The starting design is a 75-residue, three-helix minibinder set against a zinc-ribbon domain-containing protein from Marinobacter.

Target sequence: MKLTFDSCISKRTGEPLAAYESEYEAWSSADHASLFYGQDFTYYQCQRCQHWHLTPKQRYTPSKPCEFCTDGSGDTKELYSTRKGAVARAEIIGRESHIHLRVYECPYQTGWHLTKQ

Starting binder sequence: SKEEEYKLLDDFKDALLVLLDVEEDEEKIENFIKNGLERLLKKGKISEKSYKLFIKIMFAIYKKVKKRIKKLKNQ

Every structure and binding effect described here is calculated, and however reasonable it looks, none has been measured.

Binder helix 1 makes most of the contacts. Its D10, D11 and D14 form salt bridges with target K2, F12 and A15 lie against target Y37, and V18 sits on the target's strand residues F41, L54, T55 and P56. Near the end of this helix, D21 hydrogen-bonds to target S10. Helix 2 covers F36 and Y37 of a target helix, while helix 3 rests on the target loop around R12, T13 and E15.

Each mutant is built on and compared with the template, the best design so far. Mutations always refer to the binder.

## Mutant 1: E23L

E23L, in the loop after helix 1, is predicted to bind far worse. E23 makes a backbone hydrogen bond to target R12, and the mutant cannot be placed reliably on the target. Leucine has the same backbone groups, so that bond alone does not explain the loss.

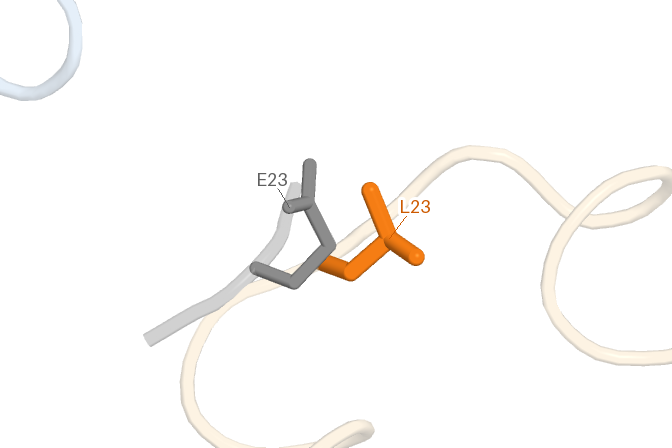
Close-up of E23L, with the old side chain gray and the new one orange; target residues, blue in these close-ups, are too distant to appear here. Each close-up shows one of several predicted models, with close polar atoms joined by dashes; the discussion ignores those that don't recur across predictions.

## Mutant 2: L19K

With L19K in helix 1, predicted binding is sharply reduced. L19 only grazes target Q39 and P56, yet the lysine mutant has no dependable binding mode. A charge may be poorly accommodated beside the nonpolar patch under neighboring V18.

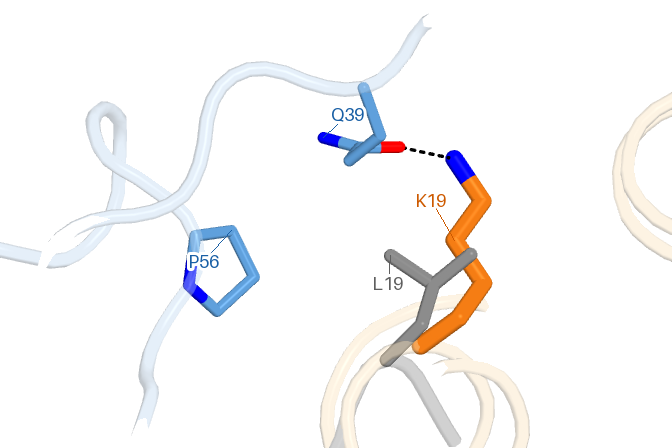
L19K with target Q39 and P56.

## Mutant 3: V65Y

V65Y in helix 3 is disfavored by the calculation. Tyrosine touches target T13 and E15 just as valine does, and binder L17 gains contacts with target S10, T13 and L17. These contacts do not account for the decline, and the starting design remains the template.

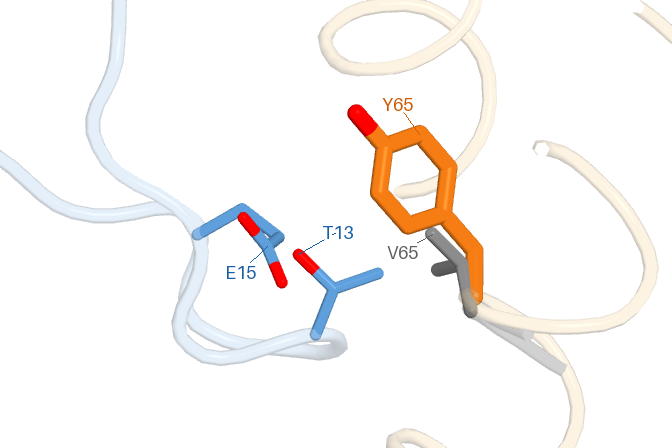
V65Y beside target T13 and E15, with the old binder overlaid on the new pose.

## Mutant 4: K43R, L72M

The pair K43R and L72M is predicted to bind worse. In helix 2, K43 lies against target F36, whereas arginine only brushes target L35. In helix 3, methionine meets target G14 instead of T13. Both substitutions are chemically conservative, but each gives up its original partner, and either could be responsible.

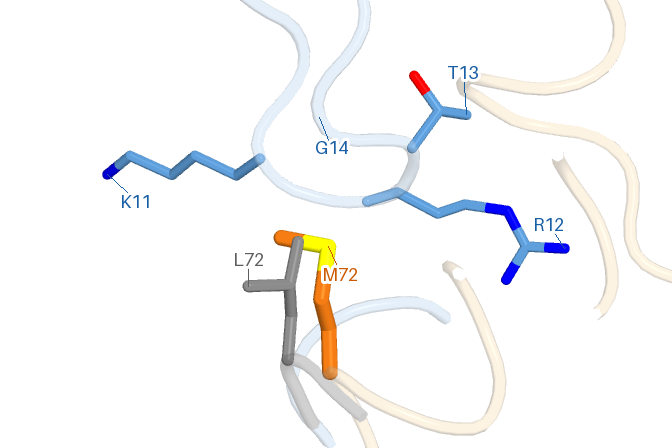
L72M with target K11, R12, T13 and G14.

## Mutant 5: D21S

D21S, at the end of helix 1, is predicted to be advantageous. Aspartate hydrogen-bonds to target S10 and presses against target L17, while serine sits lightly among target S10, R12, T13 and L17. Binder V18 also loses touch with target T55 and P56. The gain is not evident from the contacts, though a small neutral group may cost less to bury against this loop than a carboxylate. This mutant becomes the template.

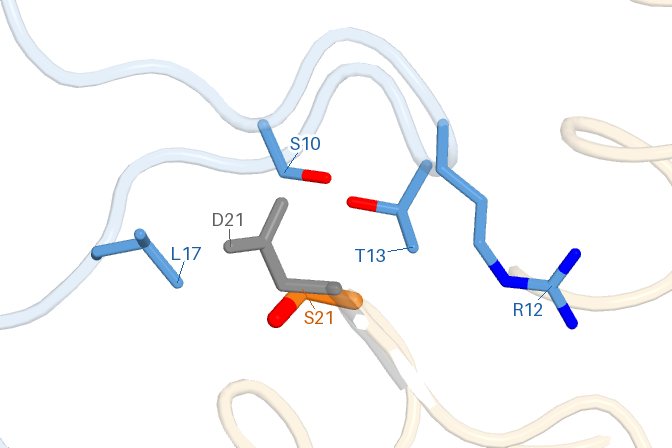
D21S among target S10, R12, T13 and L17.

## Mutant 6: L17N

The calculation strongly disfavors L17N in helix 1. Leucine's contact with target E15 is exchanged for a hydrogen bond to the backbone of target P16. In this setting, the new bond may not repay the lost packing and the cost of taking an amide out of water.

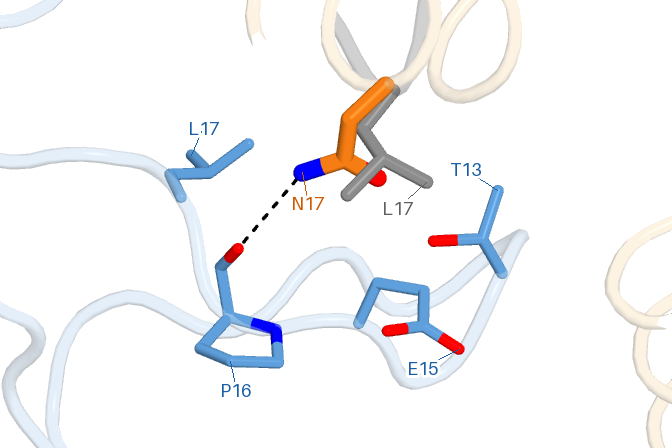
L17N with target T13, E15, P16 and L17.

## Mutant 7: L17I, R39F, L40I, V65L

Together, L17I, R39F, L40I and V65L are predicted to be very damaging. I17 keeps the contact with target E15, and F39 reaches target L35 as well as F36. However, I40 retains only Y37 of the target's F36/Y37 pair, and L65 leaves target T13. Extra packing by binder V18 and L20 does not rescue the design, and no one mutation can be blamed.

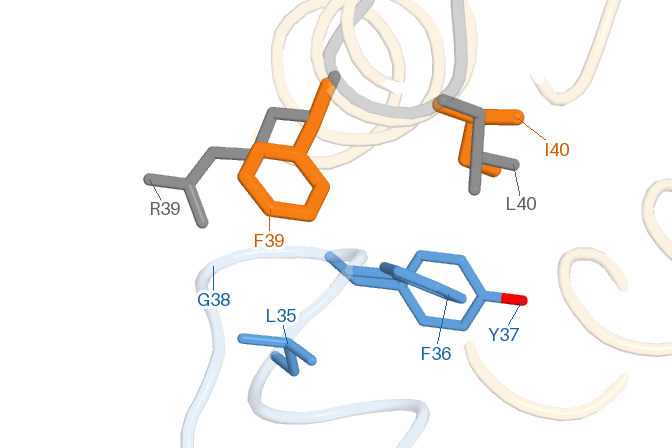
R39F and L40I against target L35, F36, Y37 and G38.

## Mutant 8: A15Y, L17N, V22F, M58F

Predicted binding is improved by the combination of A15Y, L17N, V22F and M58F. Alanine at position 15 reaches only target Y37 and F41. Tyrosine extends between the target's helix and strands, adding S29, H32, A33 and L54, and hydrogen-bonds to both the backbone and side chain of S29.

N17 now bonds to target T13 as well as the P16 backbone. F22 keeps valine's contact with target P56 and trades target R59 for target L17. Position 58, in helix 3, makes no lasting contact before or after.

Filling the pocket with tyrosine is an attractive explanation, but the credit belongs to the set. All four mutations enter the template, including L17N, which was disfavored alone.

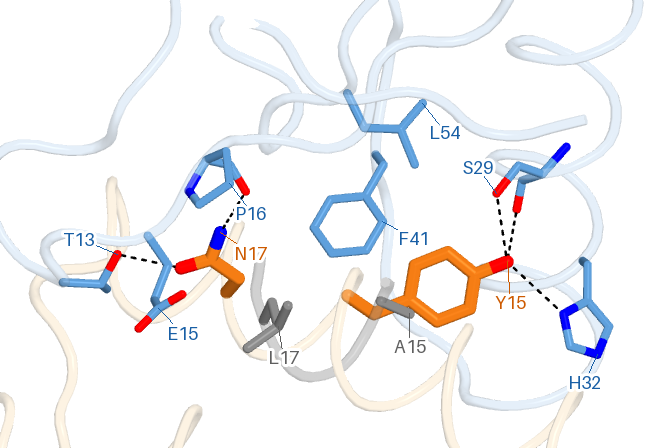
A15Y and L17N with target T13, E15, P16, S29, H32, F41 and L54.

## Mutant 9: R39L

R39L in helix 2 is predicted to be tolerated, with essentially no change. Leucine still lies against target F36 but cannot make arginine's hydrogen bond to its backbone, and binder N17 loses its packing against target T13. Nonpolar contact seems sufficient at position 39. With no gain, the template keeps arginine.

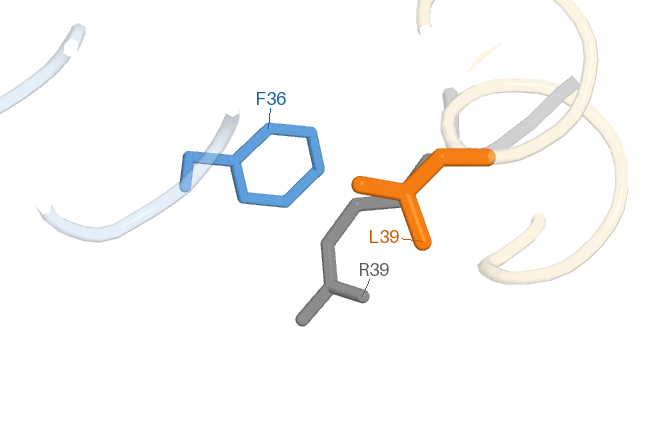
R39L beside target F36.

## Mutant 10: D10P, L20Q, R39M, K43F

A mutant carrying D10P, L20Q, R39M and K43F is predicted to bind much worse. In the template, D10 is just within reach of target K2, L20 meets target R12 and T13, and R39 and K43 both touch target F36. No credible complex emerges for the mutant. Proline could disrupt helix 1, since it lacks the backbone NH a helix needs, but the other mutations may also contribute.

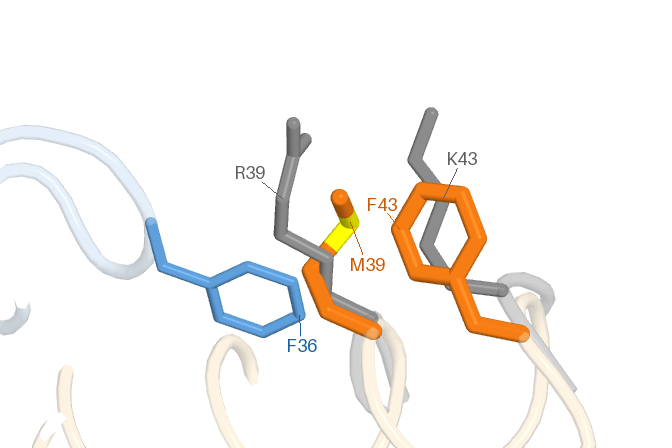
R39M and K43F near target F36, with the mutant overlaid on the template's pose.

## Mutant 11: D25Y, V65Y

With D25Y and V65Y, predicted binding is about unchanged. Loop residue D25 has no regular partner, whereas tyrosine reaches target P56 and hydrogen-bonds to target Q58. Y65 adds target E15 to valine's T13 contact, and binder E24 gains salt bridges to target R59 and R95. Meanwhile, binder Y15, S21 and F22 lose interactions with target S29, R12 and L17, respectively. Gains and losses may cancel, and neither mutation is kept.

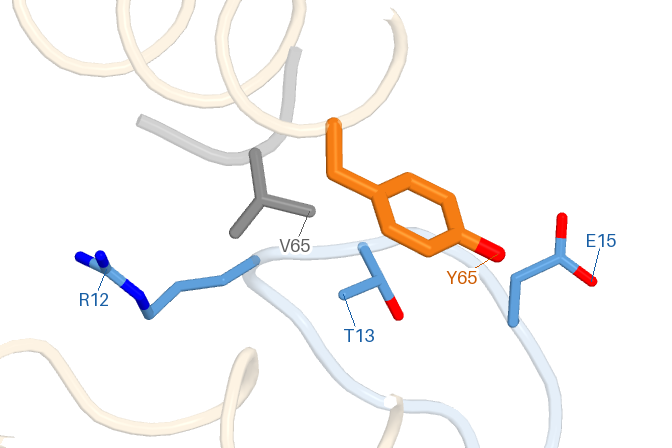
V65Y with target R12, T13 and E15.

## Mutant 12: D11K, E24D

D11K with E24D is favored by the calculation. In helix 1, D11 gives up its salt bridge to target K2, and the longer lysine lies along target S29 and H32, hydrogen-bonding to S29. Binder Y15 loses its bond to the S29 side chain but keeps the one to the backbone. In the loop, D24 preserves the salt bridge that E24 makes with target R12.

The charge reversal may work because binder D10 and D14 remain available to pair with target K2, although its effect cannot be separated from that of E24D. Both mutations join the template.

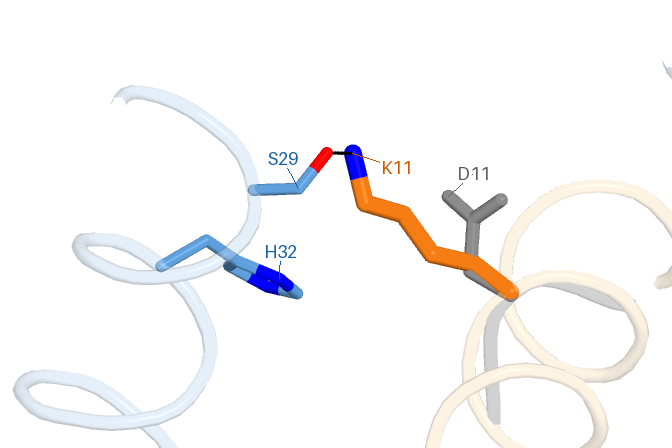
D11K with target S29 and H32, with the old binder overlaid on the new pose.

## Mutant 13: K7E, F12Y, D24E, K70E

Predicted binding falls steeply with K7E, F12Y, D24E and K70E. Positions 7 and 70 stay clear of the target, and Y12 touches target Y37 as phenylalanine does. E24 makes only glancing contact with target R12 in place of the salt bridge. Binder D10 loses target K2, and binder K11 loses target S29 and H32, while Y15 regains its bond to the S29 side chain. The pattern suggests a shift of helix 1 whose cause is unresolved.

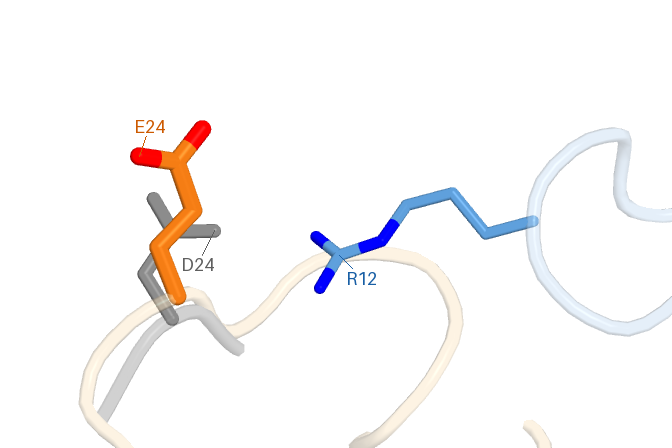
D24E beside target R12.

## Mutant 14: Y15F

Y15F is predicted to be severely damaging. In the template, Y15 fills its pocket and hydrogen-bonds to target H32 and the S29 backbone. With phenylalanine, the binder's placement becomes uncertain. Only the hydroxyl has been removed, which suggests that its bonds help anchor the ring.

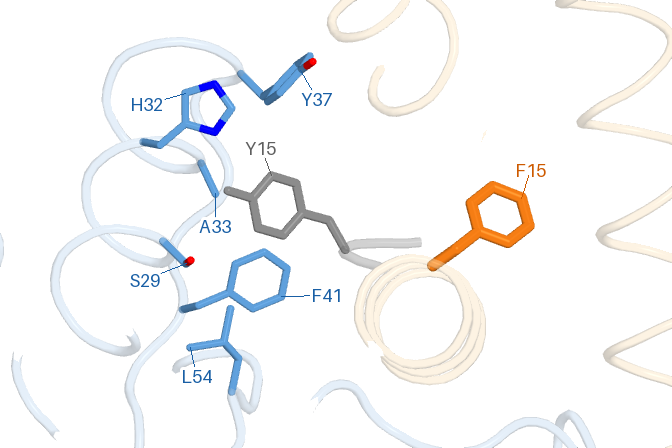
Y15F among target S29, H32, A33, Y37, F41 and L54, with the mutant overlaid on the template's pose.

## Mutant 15: D24E, L40R

D24E combined with L40R is predicted to bind far worse. The salt bridge from position 24 to target R12 again fades, and R40 touches target F36 but no longer Y37. Binder F12, L16 and L19 gain contacts with these two rings, while D10 and K11 lose their hold on the target. Arginine may suit this aromatic surface poorly, but D24E clouds the comparison.

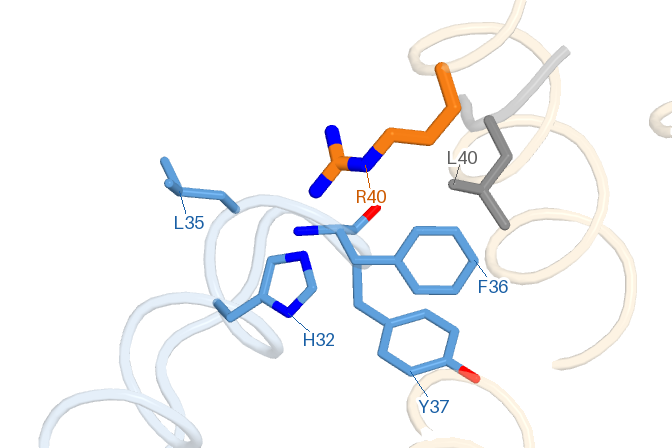
L40R with target H32, L35, F36 and Y37.

## Mutant 16: L40F

On its own, L40F greatly reduces predicted binding. Leucine spans target F36 and Y37, whereas phenylalanine touches only Y37. Binder F22 picks up target R59, but D10 loses target K2 and binder K11 loses target S29 and H32. Leucine's shape seems to matter more than hydrophobicity alone: isoleucine, arginine and phenylalanine each miss one of the two rings.

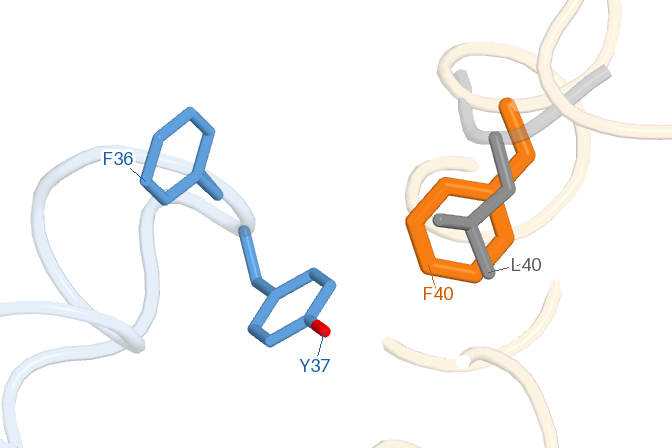
L40F against target F36 and Y37.

## Mutant 17: Y15W, S21W, F22Q, G36L

The set Y15W, S21W, F22Q and G36L is heavily disfavored, and no trustworthy pose is found. It replaces the tyrosine in the pocket, the serine bonded to target S10 and R12, the ring against target L17 and P56, and a helix 2 glycine skimming target Y37. Added bulk at positions 15, 21 and 36 could crowd the interface, though the individual effects are unknown.

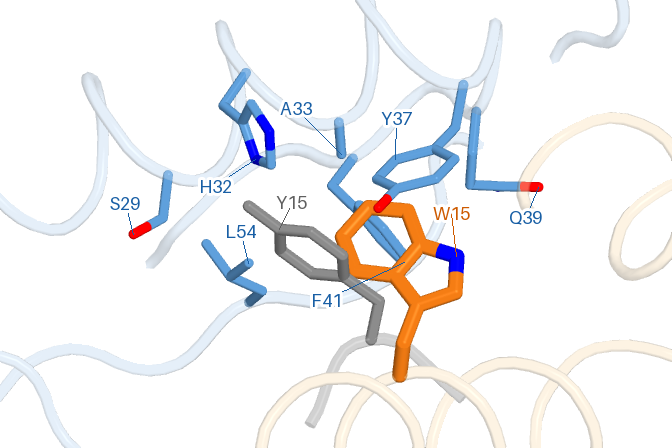
Y15W among target S29, H32, A33, Y37, Q39, F41 and L54, with the mutant overlaid on the template's pose.

## Mutant 18: D10Y, Y15F

For D10Y with Y15F, predicted binding is much reduced. Y10 leaves the target, losing the salt bridge to K2. F15 touches the same pocket residues as tyrosine but makes none of its hydrogen bonds, and binder K11 loses its bond to target S29. Alongside mutant 14, this suggests that the ring cannot stand in for a whole tyrosine, although D10Y may add to the loss.

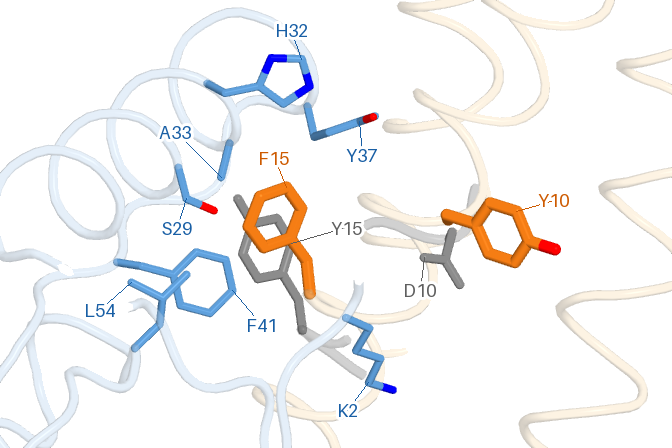
Y15F and D10Y with target K2, S29, H32, A33, Y37, F41 and L54.

## The final design

The best design overall is mutant 12, which carries D11K, A15Y, L17N, D21S, V22F, E24D and M58F. It is predicted to bind far better than the starting design, and its interface is modelled with confidence.

Final binder sequence: SKEEEYKLLDKFKDYLNVLLSFEDDEEKIENFIKNGLERLLKKGKISEKSYKLFIKIFFAIYKKVKKRIKKLKNQ

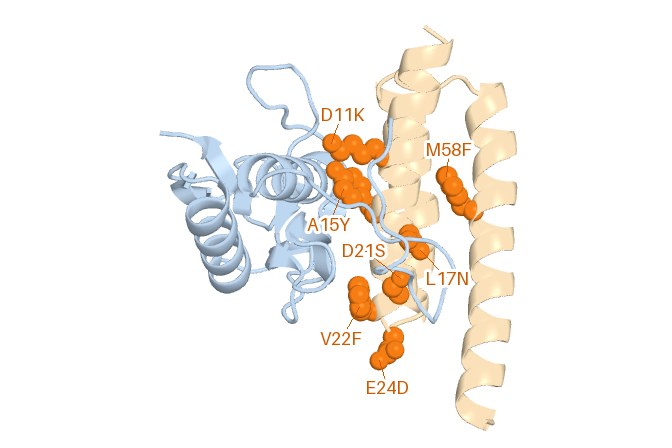
The whole final complex, with the target pale blue, the binder pale orange and side chains that differ from the start as orange spheres.

## What this target wants

The predictions favor a binder whose helix 1 places a tyrosine, at position 15, in the pocket formed by target S29, H32, A33, Y37, F41 and L54, with its hydroxyl hydrogen-bonded. Nonpolar binder residues V18, L19 and F22 extend this contact across the target's strands. On helix 2, leucine at position 40 is preferred for spanning target F36 and Y37, while position 39 accepts arginine or leucine.

Around this core, the favored design uses polar side chains. Binder D10 and D14 pair with target K2, and binder K11 reaches target S29 and H32. Along the target's S10 to P16 loop, a small neutral serine is favored at binder position 21, and D24 pairs with target R12. The support for K11, N17, F22 and D24 comes only from combinations, and N17 depends on its setting.

The calculations argue against removing the Y15 hydroxyl, putting lysine at position 19 or leucine at position 23, and reshaping L40. Larger side chains at position 65 bring no predicted gain, and additional contacts alone are no sign of better predicted binding.